The starting design is a nanobody that sits against a helical patch on a TfoX domain-containing protein from Actinomycetes. Its structures and binding effects are presumably reasonable computational guesses, and none is measured. Residues are numbered sequentially along each chain.

Target: MAFDAELAERVRDVLGPRAGLAEKRMFSGLAFLLDGNMVCAVMSRGLMLRVGPDAYPTAIIQDGVSPFEMRGRAMNGWVLVDPAAVAGTDALIDWLDQGVRFAGGLPPGGTAKKKASRRTARGAAS

Starting nanobody: QVQLVESGGGLVQTGDSLRLSCAASGRTFSDYRMGWFRQAPGKERELVAAISDSGDKTYYADFAKGRFTISRDNAKNMLYLRMSSLKPEDTAVYYCAAIDKNRIGPPGYGFDYWGQGTQVTVSS

This is the structural model for those sequences.
């Protein structure tokens, strides 16, 4: 419990204020979202973080980093980072920057692709 | 700070095995996480395998699983890639790469040190 609250404050300090940033309480912890896409979640076991599939291979071989699992299956692109691995401020910033970079490249409101053609049609009014 | 030199490449036939070596010098080898990358002509460099500083954690690209084995010998400052069941599509320049283990945070393929590469050519 103490690590969760303290880590959540540290994450909030690094990520905010930032346009599009939101917090959402979940059963497993406190999620931080950018434009509706989850960047990370502060959990009792540490920091669940979306690094993306390109960064995932070299992330999971680091000390204190493991695949994030759902129903016993590793979720490609998602890691669980132990509190010790983000105890230093520079380490936390580096991990969160990766999460922000990946989430910032996603369509708004989730991981699923959106129809970009509607936005292009609005731009064509010029 | 760390210098890397690959060796062991060459021309082989489909189905052959080959072991690549990477000699490290200049700094303590056990301070680095290591990876093997490859680049075919006209294609982007891609990760083949990665290994932790102690050697206890590894990752393999899908095309390498079951055929390639990354390993390291920290006493000899050597990184290895054993490749078996080689195919023509494995033809590439193979690079070893290093990143300081104390660089905490996401790697993002941001390896800092690179060898010059060794050519592997697999004939049909």
């Amino acid at each position: 419990m103490a690590f969760d609250a303290e880590l959540a404050e540290r994450v909030r300090d690094v990520l905010g204020p930032r346009a599009g940033l939101a917090e959402k309480r979940m059963f497993s912890g406190l999620a931080f979202l950018l434009d509706g896409n989850m960047v990370c979640a502060v959990m009792s076991r540490g920091l669940m973080l979306r690094v993306g599939p390109d960064a995932y291979p070299t992330a999971i071989i680091q000390d204190g980093v493991s695949p994030f699992e759902m129903r016993g299956r590793a979720m490609n692109g998602w890691v669980l980072v132990d509190p010790a691995a983000v105890a230093g401020t520079d380490a936390l910033i580096d991990w969160l920057d990766q999460g922000v970079r990946f989430a910032g490249g996603l369509p708004p409101g989730g991981t699923a692709k959106k129809k970009a053609s509607r936005r292009t049609a609005r731009g064509a009014a010029s | 700070q760390v210098q890397l030199v690959e060796s062991g490449g060459g021309l082989v036939q489909t189905g052959d095995s080959l072991r690549l070596s990477c000699a490290a010098s200049g700094r303590t080898f056990s301070d680095y996480r290591m990876g093997w990358f490859r680049q075919a002509p006209g294609k982007e460099r891609e990760l083949v395998a990665a290994i932790s500083d102690s050697g206890d954690k590894t990752y393999y690209a899908d095309f390498a699983k079951g055929r390639f084995t990354i390993s390291r010998d920290n006493a000899k400052n050597m990184l290895y890639l054993r490749m078996s069941s080689l195919k023509p599509e494995d033809t590439a320049v193979y690079y070893c790469a290093a990143i300081d283990k104390n660089r905490i945070g996401p790697p993002g393929y941001g390896f800092d040190y690179w060898g010059q590469g060794t050519q592997v050519t697999v004939s049909s």

The binder's R33 (CDR1), L47 (framework), and K57 and Y59 (CDR2) cover the target's P57, I60, I61 and Q62. CDR3 reaches across to target T58, A59, A91, D94, W95 and Q98. Mutations are always in the binder, and each mutant is compared with the incumbent, the best design so far.

Problem: Binder I51 and T58 in CDR2 graze target I61, while P106 in CDR3 rests on D94, W95 and Q98. Is I51Y/T58R/P106Y predicted to be beneficial, detrimental or neutral?

Solution: Strongly detrimental. No reliable pose emerges, perhaps because the larger side chains crowd the interface.

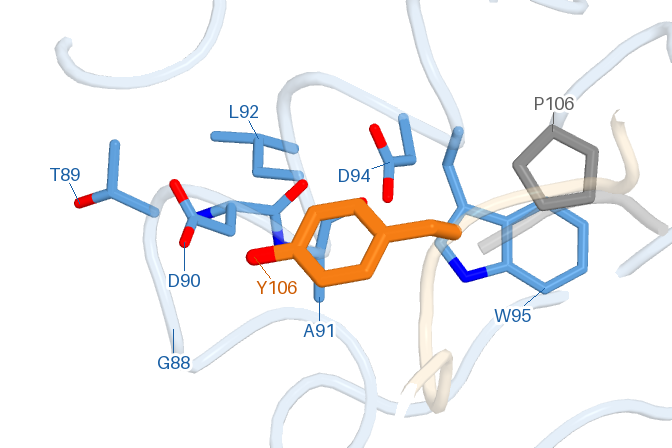
P106Y near target A91, D94 and W95, with the old side chain gray, the new one orange and target residues blue. These views use one predicted model apiece and draw its polar contacts as dashes; some don't hold up in repeat predictions, and the text doesn't count them.

Problem: Binder I51 skims target I61, P107 lies against T58 and A59, and Y109 has no steady partner. How does I51Y/P107H/Y109W affect the modelled bound state?

Solution: It is greatly destabilised, with no dependable pose. I51Y recurs, making it a suspect, though an unproven one.

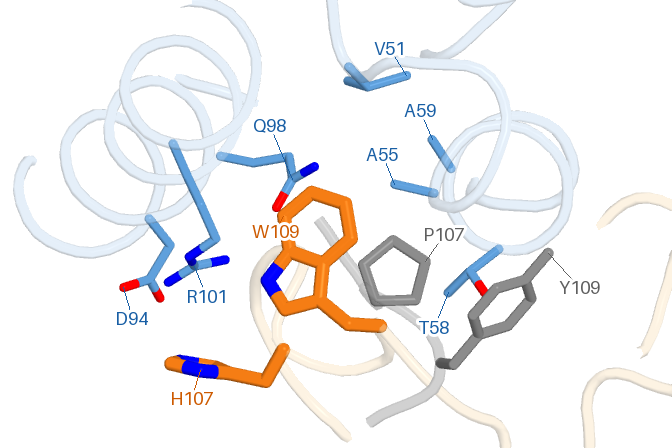
Y109W and P107H near target A55, T58, A59 and Q98.

Problem: Binder A50 and T58 brush target I61, the G105 backbone hydrogen-bonds to Q62, and P107 meets T58 and A59. Should A50Q/T58L/G105Y/P107V strengthen, weaken or preserve predicted binding?

Solution: Weaken it. Q50 gains target P57, T58 and I61, hydrogen-bonding to T58, but Y105 only grazes D94, and V107 and F111 lose their contacts. The CDR3 losses may outweigh the gain.

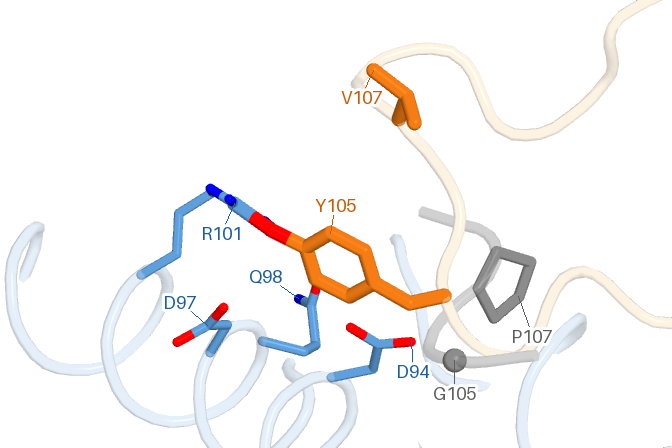
G105Y and P107V near target D94, Q98 and R101.

Problem: In CDR3, G105 bonds to target Q62, P107 covers T58 and A59, G108 brushes A55, and Y109 is unengaged. Is G105A/P107R/G108L/Y109F expected to bind worse?

Solution: No, better, and it becomes the incumbent. A105 and R107 have no steady partners, but L108 meets target W95, and F109 settles on A55, A59, W95 and Q98, displacing P106 from the last two. Covering this largely nonpolar patch plausibly helps. In CDR2, S52 gains target I61, while D56 comes near the like-charged D63.

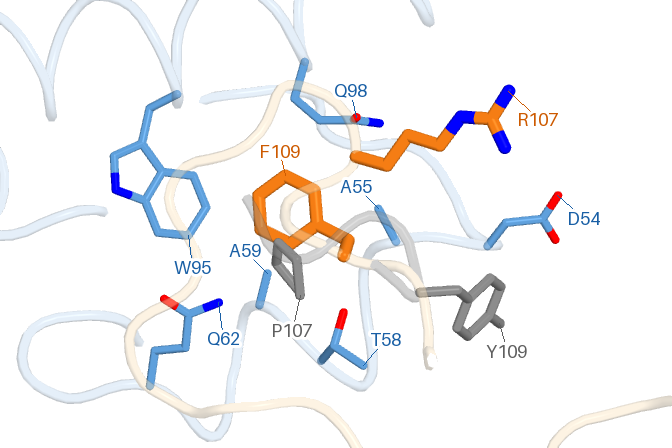
Y109F and P107R near target A55, A59, W95 and Q98.

Problem: Binder R33 lies on target I61 and Q62, S52 on I61, and Y59 on Y56, P57 and I60. Which predicted label fits R33K/S52L/Y59V: beneficial, detrimental or neutral?

Solution: Detrimental, severely, with no convincing pose. Valine probably cannot replace the tyrosine's broad face, although the other mutations also disturb contacts.

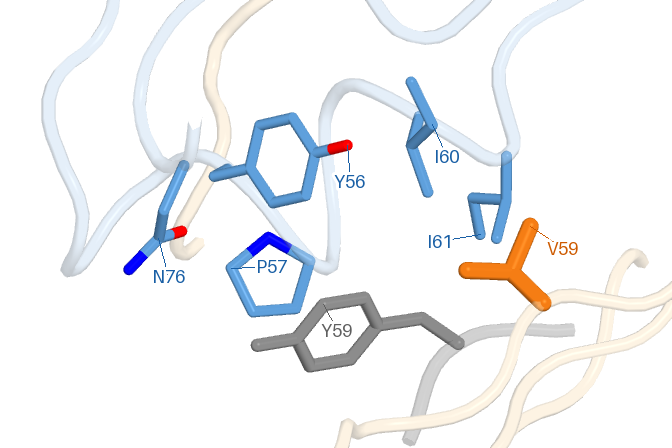
Y59V near target Y56, P57 and I60.

Problem: Binder S52 touches target I61, I104 touches D94, P106 skims R101, and L108 rests on W95. What does S52H/I104V/P106F/L108R do to the computed bound state?

Solution: It destabilises it sharply, leaving no trustworthy pose. Bulk at 52 or 106, or charge beside target W95, could be responsible.

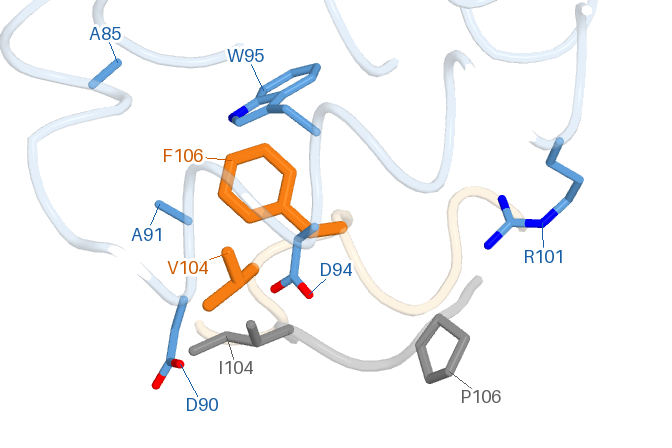
P106F and I104V near target A91, D94, W95 and R101.

Problem: Binder I51 grazes target I61, I104 meets D94, and L108 meets W95. Is I51T/I104V/L108F estimated to strengthen, weaken or preserve binding?

Solution: Preserve it, and the incumbent stays. T51 still grazes target I61, and V104 moves to A91. F108 disengages while P106 regains W95, which may compensate.

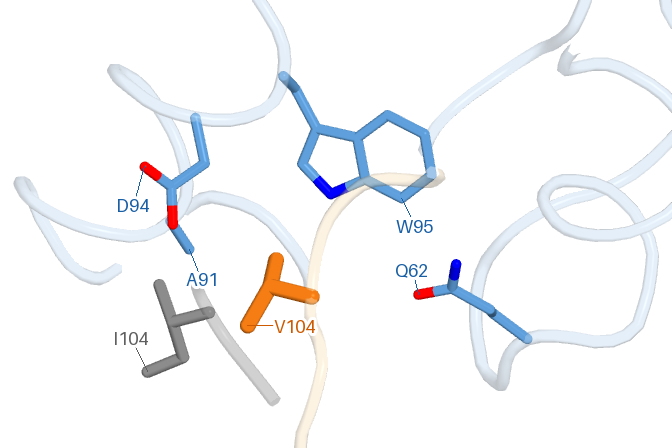
I104V near target A91, D94 and W95.

Problem: Binder A105 is unengaged, L108 touches target W95, F109 covers A55, A59, W95 and Q98, and F111 meets T58. Is A105V/L108G/F109G/F111Y predicted to bind worse?

Solution: No, about equally, so it is not kept. The glycines lose their contacts, but V105 takes over target A55, W95 and Q98, and Y111 retains T58. The patch can apparently be covered from different loop positions.

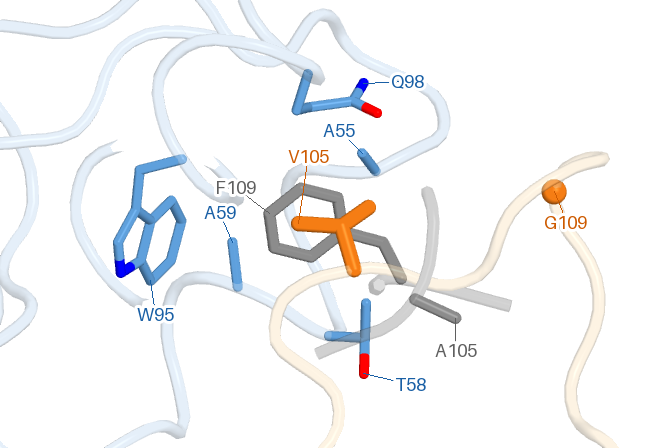
A105V and F109G near target A55, W95 and Q98.

Problem: Binder I104 touches target D94, P106 brushes R101, L108 touches W95, and F109 spans the patch around A59. Does I104A/P106L/L108P/F109E model as beneficial, detrimental or neutral?

Solution: Heavily detrimental. A104 keeps target D94 and L106 reaches A59, W95 and Q98, but P108 only skims D54 and A55, E109 finds no partner, and F111 leaves T58. Moving a proline may distort the loop, and glutamate probably suits this acid-flanked patch poorly.

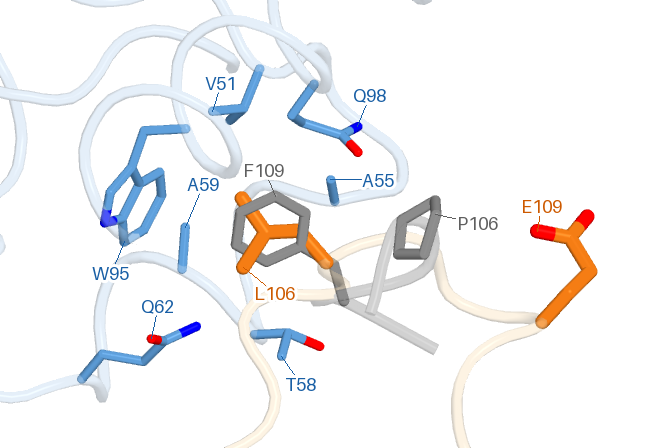
P106L and F109E near target A59, W95 and Q98.

Problem: Binder D53, S54 and A105 lack steady contacts, while L108 rests on target W95. How would you characterise the predicted bound state after D53R/S54K/A105L/L108G?

Solution: Stabilised, giving a new incumbent with a shifted pose. R53 forms a salt bridge with target D63, and binder D56 no longer sits close to that acid. L105 nestles against target T58, A59, Q62 and W95, and R33 hydrogen-bonds to Q62, while K54 and G108 stay free. Charge pairing and nonpolar packing may both contribute.

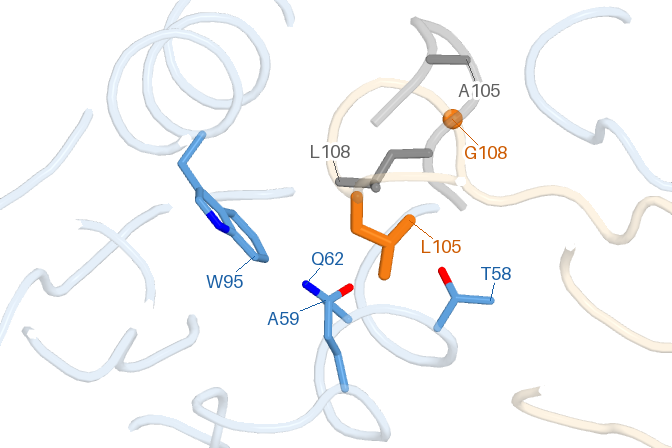
A105L and L108G near target T58, A59, Q62 and W95.

Problem: Binder L105 holds target T58, A59, Q62 and W95, P106 now lies on D94, W95 and Q98, and F109 on D54 and A55. By your estimate, does L105T/P106I/F109R strengthen, weaken or preserve binding?

Solution: It is predicted to weaken it. T105 reaches only target W95 and Q98, I106 barely meets A55 and T58, and R109 disengages. Thinner nonpolar cover is a likely cause.

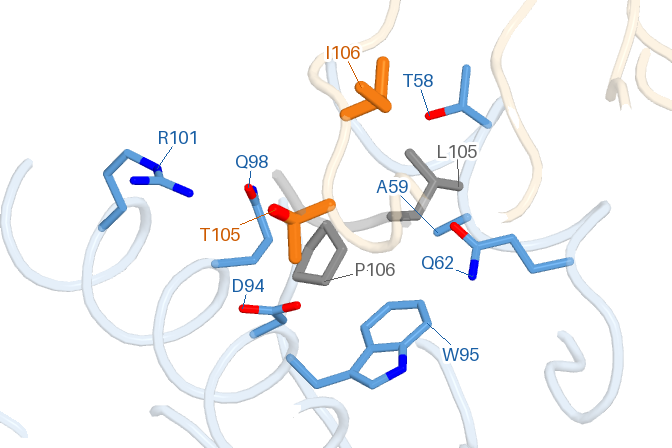
L105T and P106I near target T58, A59, W95 and Q98.

Problem: Binder M34, I51 and T58 lightly touch target I61, the last also I60, and S52 sits against I61. Is M34V/I51V/S52L/T58Y expected to bind worse?

Solution: Yes, far worse, without a credible pose. Each mutant enlarging S52 has fared this way, suggesting little room beside target I61, though none tests it alone.

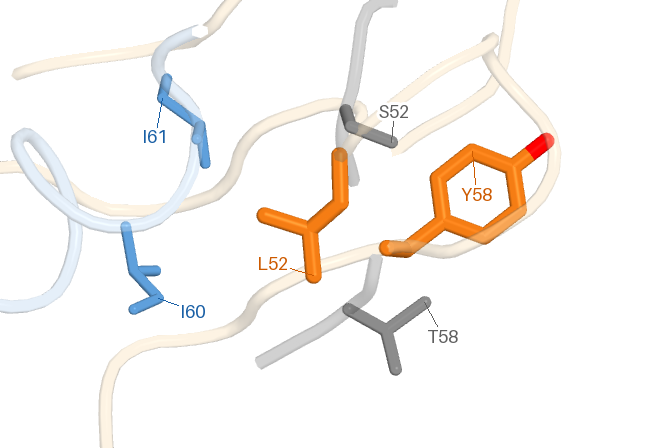
S52L and T58Y near target I60 and I61.

Problem: Binder R33 hydrogen-bonds to target Q62 and the T58 backbone, Y59 covers Y56, P57 and I60, and P106 covers D94, W95 and Q98. Is R33K/Y59L/P106Y computed to be beneficial, detrimental or neutral?

Solution: Very detrimental, and the pose is unresolved. Lysine may not reproduce arginine's hydrogen bonds, nor leucine the tyrosine's flat surface, and P106Y remains suspect too.

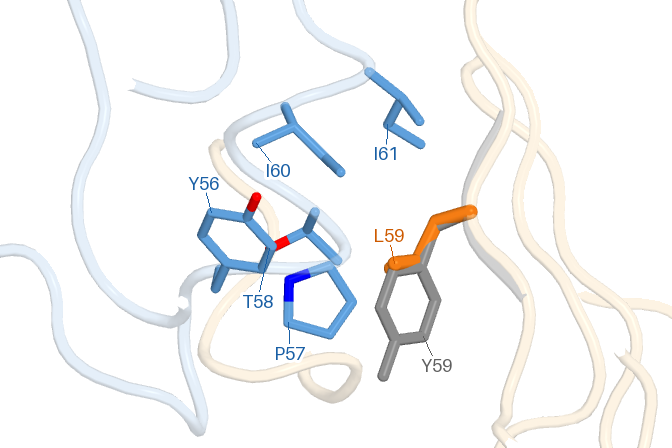
Y59L near target Y56, P57 and I60.

Problem: Binder R103 has no steady partner, R107 now forms a salt bridge with target D94, and F111 rests on T58. How does R103L/R107P/F111Y change the modelled bound state?

Solution: It is stabilised, and this mutant becomes the incumbent. The contacts of the new residues do not explain why: L103 and P107 are unengaged, and Y111 only grazes target T58 and I61. The pose shifts, bringing I104 onto target A91 and W95 and L105 onto Q98, while other CDR3 contacts lapse. The restored proline may favor a better loop shape.

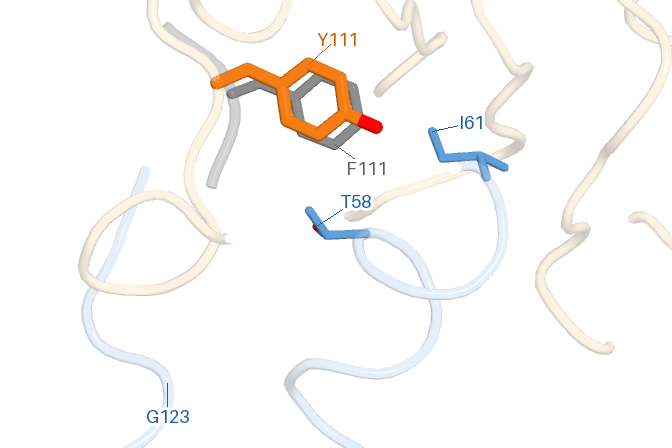
F111Y near target T58 and I61.

Problem: Binder A50 touches target I61, I51 skims it, Y59 covers Y56, P57 and I60, and L105 spans T58, A59, W95 and Q98. Would A50G/I51S/Y59R/L105I strengthen, weaken or preserve predicted binding?

Solution: Weaken it greatly, with no reliable pose. Losing the aromatic at 59 again accompanies this result, although trimming 50 and 51 or reshaping 105 could contribute.

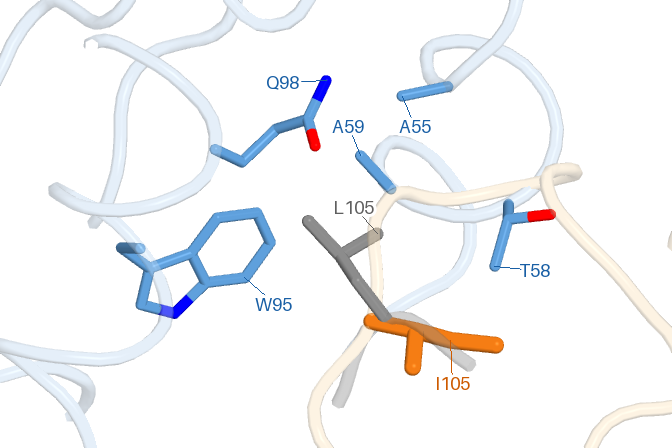
L105I near target T58, A59, W95 and Q98.

The best design is the incumbent left by R103L/R107P/F111Y. It differs from the start by D53R/S54K/R103L/G105L/Y109F/F111Y and is predicted to bind far better, with a confidently modelled interface.

Final nanobody: QVQLVESGGGLVQTGDSLRLSCAASGRTFSDYRMGWFRQAPGKERELVAAISRKGDKTYYADFAKGRFTISRDNAKNMLYLRMSSLKPEDTAVYYCAAIDKNLILPPGFGYDYWGQGTQVTVSS

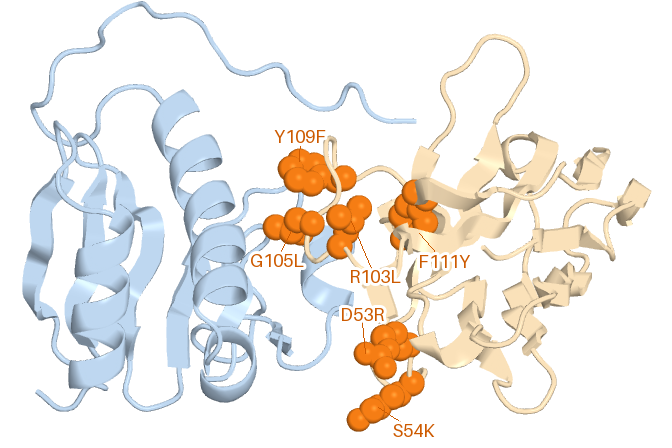
The final complex, with the target pale blue, the binder pale orange and side chains that differ from the start as orange spheres.

The predictions favor a binder that holds both parts of this site. Around target P57 to D63, they favor aromatic Y59, small A50 and S52 beside target I61, hydrogen bonds from R33 and K57, and a positive R53 facing target D63. Over target A55, T58, A59, A91, W95 and Q98, they favor nonpolar CDR3 side chains, namely I104, L105 and F109, with proline kept at 106. They disfavor bulk at 51 or 52, charge at 109, and replacing R33, Y59 or P106. Because every mutant combines mutations, each of these preferences remains an inference.